The chemical problem at this site was to satisfy two kinds of surface at once. On hypoxanthine DNA glycosylase from Methanosarcina acetivorans, a stretch rich in acidic side chains lay beside a helical patch of tyrosine, proline, leucine and methionine, and a 65-residue minibinder had to span both.

The target sequence: MIKRGFPAVLDENTEILILGSLPSDESIRKQQYYGNPGNDFWRLVGHAIGENLQDMAYEKKLKTLKHNRIGLWDVFKAGSREGSQDSKIGDEEINDFSGLKEMVPKLRLICFNGRKAGEYEPLLRGMGYETKVLPSSSGANRRFSKNRESEWEAVFRH

The starting binder: QKTPKEIEEEVNKKFAKYYKESGGDLIKALKKLAKWVKKQGNNKEAKKVFREFLEKNGIKEEELQ

Predicted complex (target, then binder):
Amino acid sequence: MIKRGFPAVLDENTEILILGSLPSDESIRKQQYYGNPGNDFWRLVGHAIGENLQDMAYEKKLKTLKHNRIGLWDVFKAGSREGSQDSKIGDEEINDFSGLKEMVPKLRLICFNGRKAGEYEPLLRGMGYETKVLPSSSGANRRFSKNRESEWEAVFRH
Amino acid sequence: QKTPKEIEEEVNKKFAKYYKESGGDLIKALKKLAKWVKKQGNNKEAKKVFREFLEKNGIKEEELQ
């Protein structure tokens, strides 16, 4: 089954853009970025900026990110994670980043949340952006929790 | 007639396409992009953007032979 990513959450003041790959099934069901309770994204970012994002209502999470000049998007516009019998056929569609300079003129850093998203670092670097690949916020990556937390914290320097 | 901005956008889109087709192999993608840029004739802006793509990714043109 083809799954579609969410619209970007950003504005003209965004200085850091965090790119995931594609929403989880739980995130799609909730229509929320990082909606899977097992994902540590809200905790990691919240700790880094000194806000209890994890416990906020979703709309307030987004407002708080924007206030801190942090944007959200994904590398993929659409794709298949579980797939049908045709899952071995690449059907990933990449978002169009060509308009970023106009949408986010203050953008200074693009962070990739995990290795899958990070495969596209050469594209954003080629467009002239500073980039960094962060250890995934997925619960499956939790064994790196101490190093992961410091790497995420270093990006935001609140 | 295409503006420099439109040419830049087209080069970026071509790279994204070739990178996906190449399974994330940067050198293979850049080889495909180089061929496409060459087919654009004497388009100085396309060549400029292509060279910037190489430079920004730390790739020397020799690596594309």

Every structure and outcome here came from computation, and none was measured at the bench. Each step edited the best design so far, called the reference, and was compared with it.

With E9K, the binder's predicted hold on the target was stronger. In the binder's first helix, both the old glutamate and the new lysine rested against target Ser98, so that contact did not explain the gain. A positive charge plausibly suited the acidic neighbourhood better. The edit was carried forward.

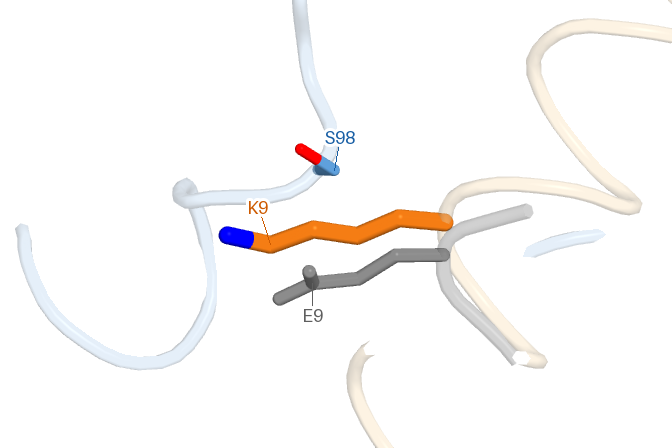
E9K beside target Ser98, with the old side chain gray, the new one orange and the target's residues blue. Dashes in these pictures mark polar contacts in a single prediction; only those that persist from model to model count as bonds in the text.

In terms of predicted binding, Y19L+N57F was a large setback. Binder Tyr19 and Asn57 had hydrogen-bonded to the target backbone at Glu119 and Pro122, respectively. Neither new side chain could make such a bond, but the variant could not be placed reliably, and the two effects could not be separated.

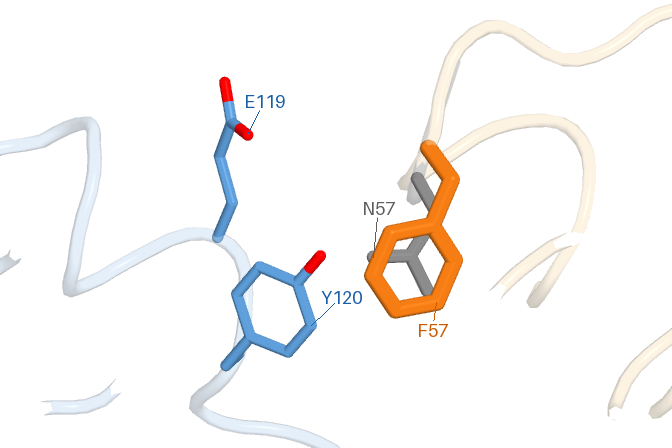
N57F with target Glu119 and Tyr120, the old binder overlaid on the new pose.

For S22T+F53I, the computed verdict was an improved binder. Binder position 22 had no steady partner before or after. In the third helix, Phe53 had touched target Leu123 and Gly126, whereas isoleucine touched only Gly126. The smaller side chain may have fitted better, though neither edit was tested alone. Both entered the reference.

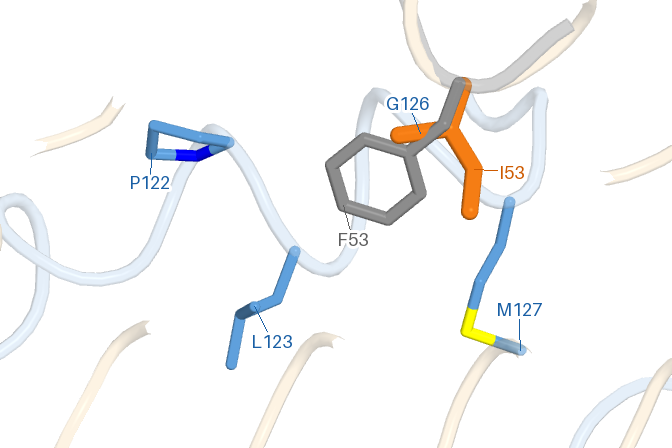
F53I with target Pro122, Leu123, Gly126 and Met127.

With K13H+L26Y, the modelled hold was far weaker. Binder Lys13 had formed a salt bridge with target Asp96 and leaned on Ser98; histidine, shorter and mostly neutral, did neither. In the second helix, Tyr26 pressed on target Pro122, which leucine had only grazed, while binder Phe15 and Tyr19 lost that proline. Lost charge pairing, crowding or both could have been responsible.

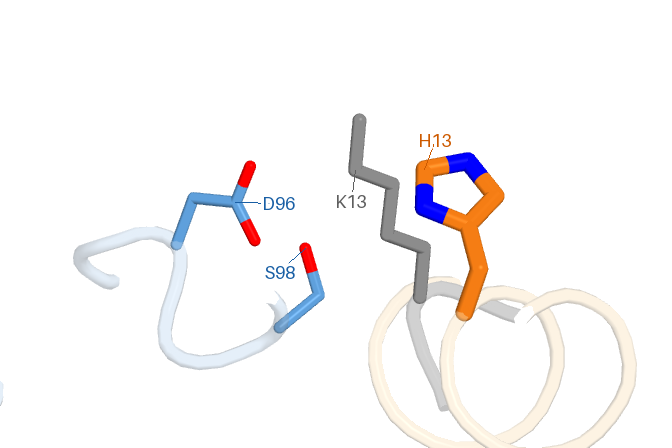
K13H with target Asp96 and Ser98.

For predicted binding, K9E+Y19L was neither a clear gain nor a clear loss, and the reference stayed. Salt bridges to target Asp96, Lys101 and Glu102 disappeared, as did the bond to the Glu119 backbone. Binder Leu19 still covered target Pro122 and Leu123, however, and new contacts, including binder Ala16 against target Tyr120, may have compensated.

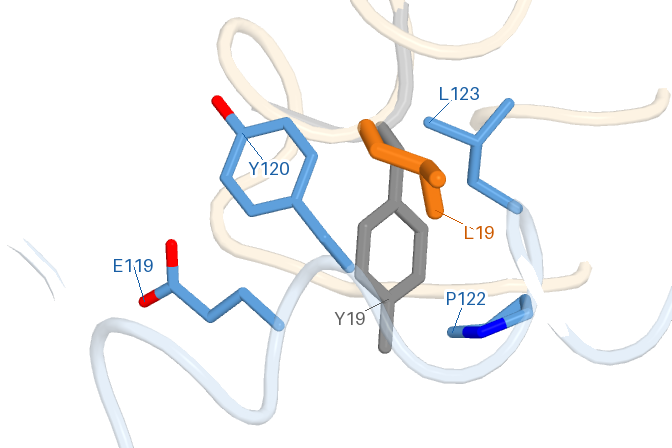
Y19L with target Glu119, Tyr120, Pro122 and Leu123, the old binder overlaid on the new pose.

The computed verdict on N12L+E45N was a roughly equivalent binder, and the pair was left behind. Binder Leu12 settled against target Met127, which asparagine had only brushed, while position 45 stayed out of contact. Any benefit from that nonpolar pairing may have been offset by losses elsewhere, including binder Glu8's salt bridge to target Lys101.

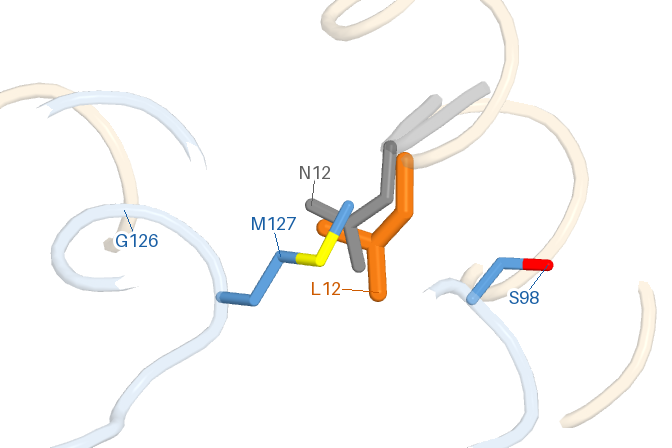
N12L with target Ser98, Gly126 and Met127.

With K20N+I53Q, the predicted hold was weaker. Binder Lys20 had reached a target loop, bonding to the Glu92 backbone and lying against Ile94. The shorter asparagine bonded to target Tyr120 instead. Binder Gln53 still met target Gly126, but with a polar side chain. Either lost reach or added polarity might have mattered.

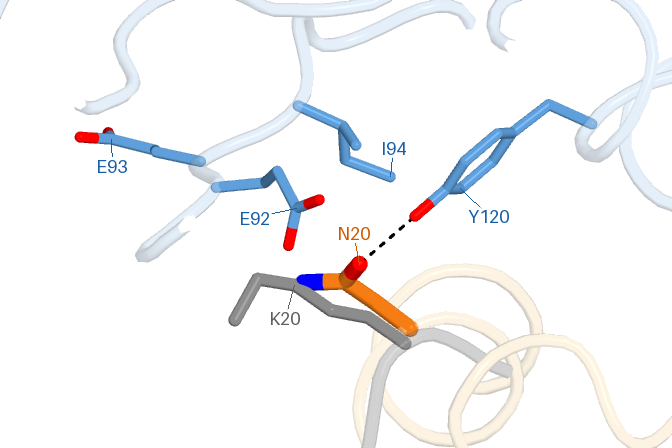
K20N with target Glu92, Glu93, Ile94 and Tyr120.

In computed binding, E8W+F15M fell far behind the reference. It removed binder Glu8's salt bridge to target Lys101, along with the Phe15 ring that had covered target Pro122 and Leu123. No trustworthy arrangement emerged to show what the replacements did.

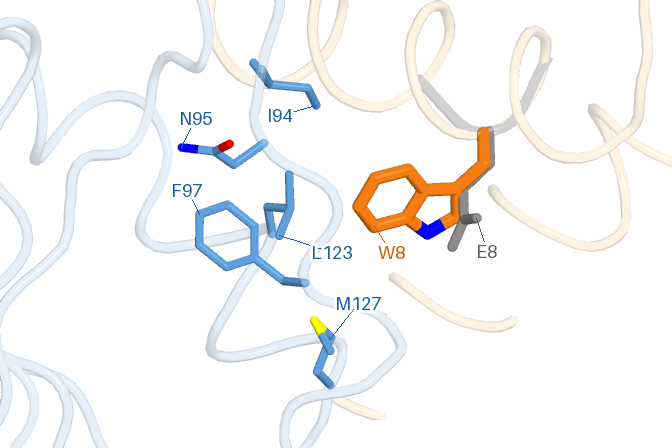
E8W with target Ile94, Phe97, Leu123 and Met127, the old binder overlaid on the new pose.

For K13T+Y19M, the prediction was an impaired binder. Threonine at binder position 13 lost target Asp96 and Ser98. Met19 stayed against target Tyr120 and Pro122 but had no hydroxyl to offer the Glu119 backbone. Those polar losses may have contributed, although K9E+Y19L had absorbed similar ones.

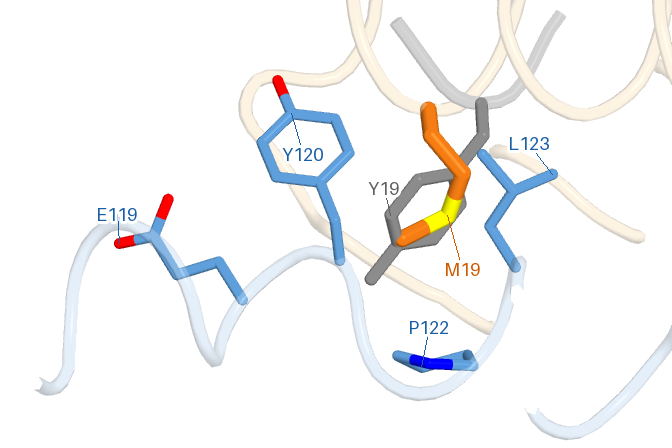
Y19M with target Glu119, Tyr120, Pro122 and Leu123.

With K20L+K56E, the expected hold was much weaker. The binder's two lysines had met separate parts of the target, Lys20 at Glu92 and Ile94, and Lys56 at Gly126 and Gly128. Making the binder more negative near an acidic site may have hurt, but the variant's position was too uncertain to tell.

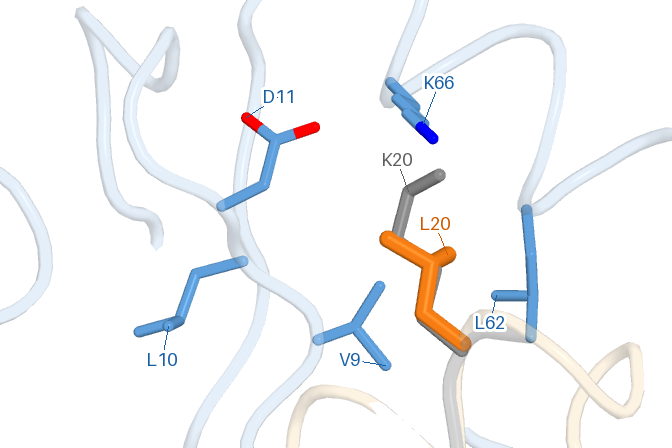
K20L with target Val9, Leu10, Asp11, Leu62 and Lys66, the old binder overlaid on the new pose.

In terms of modelled binding, K13H+N57E was a large loss, and no dependable complex emerged. Binder Lys13 had paired with target Asp96, while Asn57 had bonded to target Arg125 and the Pro122 backbone. A charged glutamate cannot donate a hydrogen bond to a backbone carbonyl, though its share of the loss was unknown.

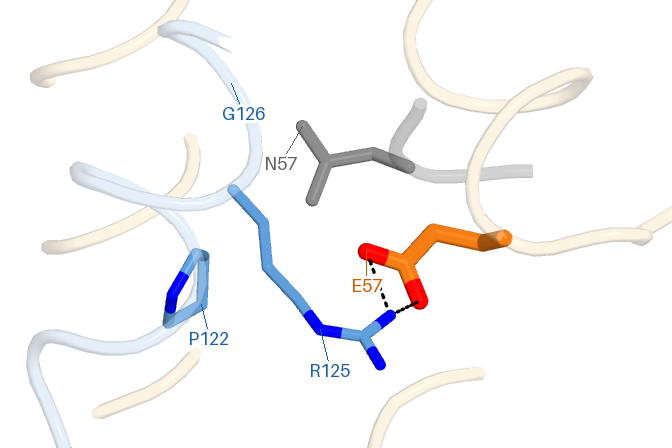
N57E with target Pro122, Arg125 and Gly126.

The computed verdict on G24E+K56N was an improved binder. In a binder loop, Gly24 had made no steady contact; glutamate lay against target Tyr120 and hydrogen-bonded to it, despite the like charge of target Glu119 nearby. Binder Asn56 gave up lysine's contact with target Gly128 but added a bond to the Gly126 backbone. Either new bond could have helped, and both edits were carried forward.

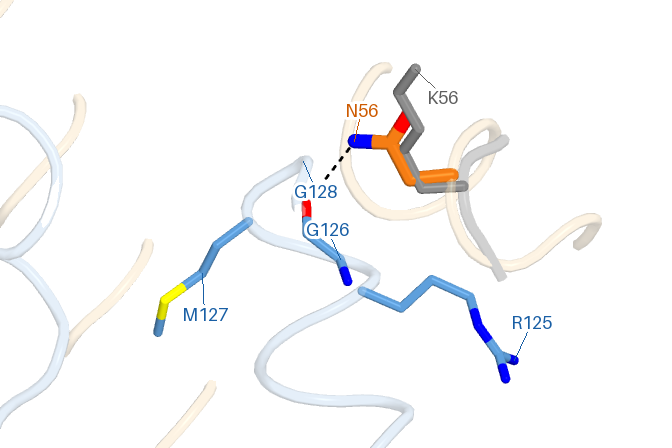
K56N with target Arg125, Gly126, Met127 and Gly128.

With K9A+N57Y, the predicted hold was weaker than that of the updated reference. Binder Ala9 lost lysine's salt bridge to target Glu102 and scarcely reached Ser98. Tyr57 bonded to the target backbone at Gly126 as well as Pro122, but binder Phe15 and Leu26 lost the proline. An extra hydrogen bond thus did not guarantee a better design.

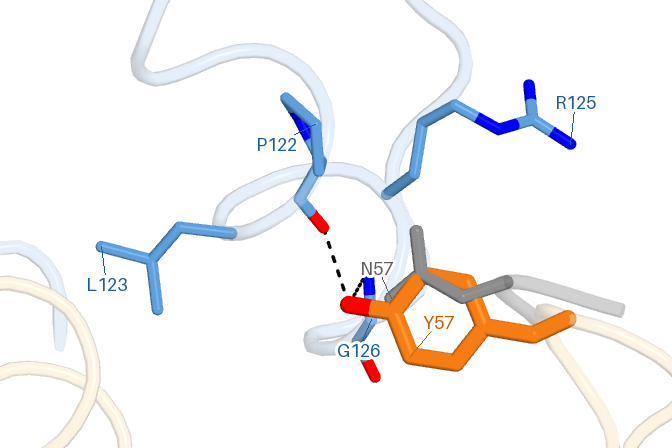
N57Y with target Pro122, Leu123, Arg125 and Gly126.

In predicted binding, N57M was about level with the reference and was not kept. Methionine surrendered the bond to the target's Pro122 backbone and lay across Pro122, Arg125 and Gly126. This lone edit suggested that broader packing could stand in for that hydrogen bond.

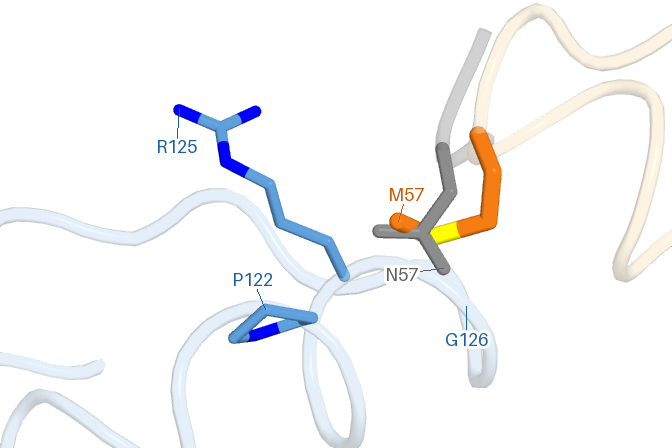
N57M with target Pro122, Arg125 and Gly126.

For I53L+N57E, the modelled verdict was a severely impaired binder. Binder Ile53 had rested on target Gly126 and Asn57 on target Pro122, but their replacements could not be located with confidence. Both variants carrying Glu57 had now fared badly, suggesting that negative charge was unwelcome there, although neither isolated it.

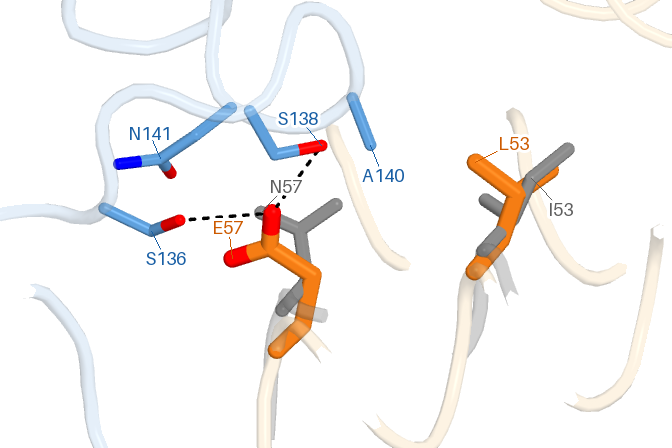
I53L+N57E with target Ser136, Ser138, Ala140 and Asn141, the old binder overlaid on the new pose.

With F15I+Y19I, the computed hold was far weaker, and the docking was uncertain. The binder's two rings had together covered target Tyr120, Pro122 and Leu123. Isoleucine is also hydrophobic, but it is shorter and branches near the backbone, so it may have been unable to reproduce that broad surface.

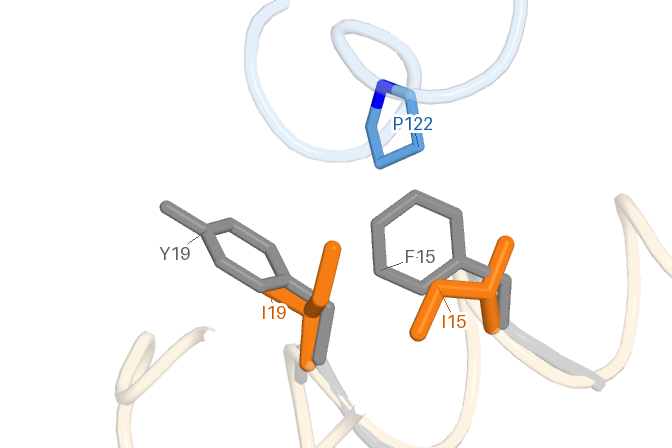
F15I+Y19I with target Pro122, the old binder overlaid on the new pose.

In terms of expected binding, Y19L+N56Y was a major setback. It replaced the binder side chains that had bonded to the target backbone at Glu119 and Gly126, and left no reliable structure to interpret. Leu19 had been tolerated once, so its cost probably depended on its surroundings, here including a bulky Tyr56.

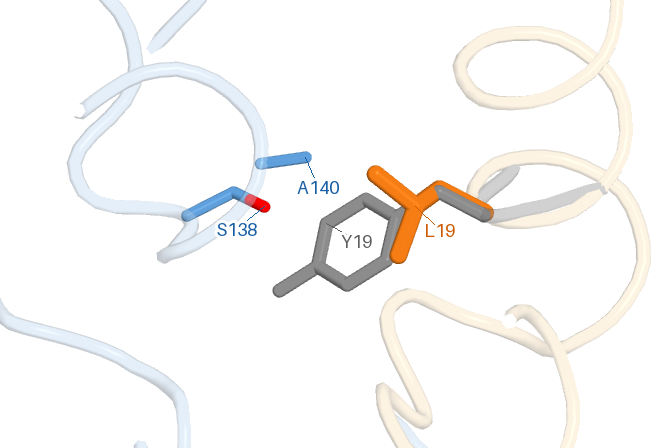
Y19L with target Ser138 and Ala140, the old binder overlaid on the new pose.

For N12F+Y19L, the prediction was an impaired binder. Phe12 kept asparagine's contact with target Met127 and added Gly126. Leu19 touched target Tyr120 and Leu123 but lost Pro122 and the Glu119 bond. Binder Glu8 and Lys13 lost salt bridges while Lys5 and Lys9 gained them, suggesting that the first helix had shifted.

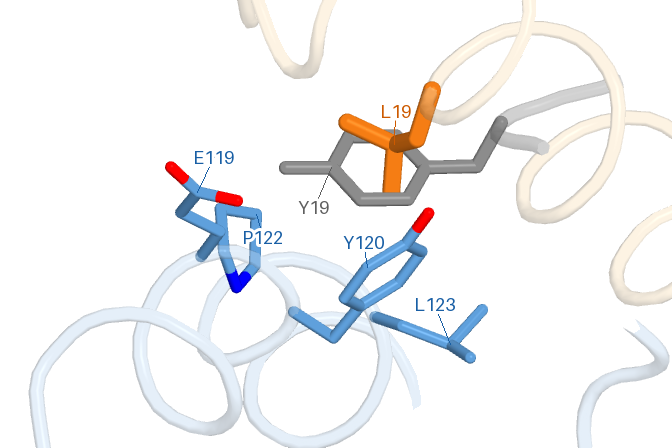
Y19L with target Glu119, Tyr120, Pro122 and Leu123.

The best design overall therefore carried E9K+S22T+G24E+F53I+K56N. It ranked far above the start in predicted binding, and its interface was modelled with confidence.

Its sequence: QKTPKEIEKEVNKKFAKYYKETGEDLIKALKKLAKWVKKQGNNKEAKKVFREILENNGIKEEELQ

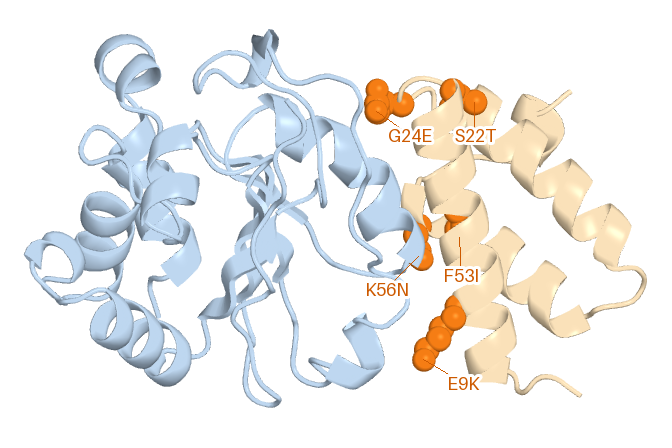
The whole final complex, with the target pale blue, the binder pale orange and the side chains that differ from the start as orange spheres.

What, then, did this target want? Along the binder's first helix, the predictions favored complementary charges: Glu8 for target Lys101, Lys9 for target Glu102 and Lys13 for target Asp96, with a long Lys20 reaching the target's Glu92 backbone. Over target Tyr120, Pro122 and Leu123, they favored the binder's aromatic Phe15 and Tyr19, supported by Ala16 and Leu26. Around target Gly126, the best design used a nonpolar Ile53 and a hydrogen-bonding Asn56, while its Glu24 engaged target Tyr120, though each arrived as part of a pair. Binder position 57 accepted either asparagine or methionine.

Mostly on the evidence of paired edits, the predictions argued against shortening binder Lys13 or Lys20, giving up the ring at 15, adding aromatic bulk at 26, 56 or 57, or placing glutamate at 57. Replacing binder Tyr19 was tolerated once, but it was never part of a predicted improvement.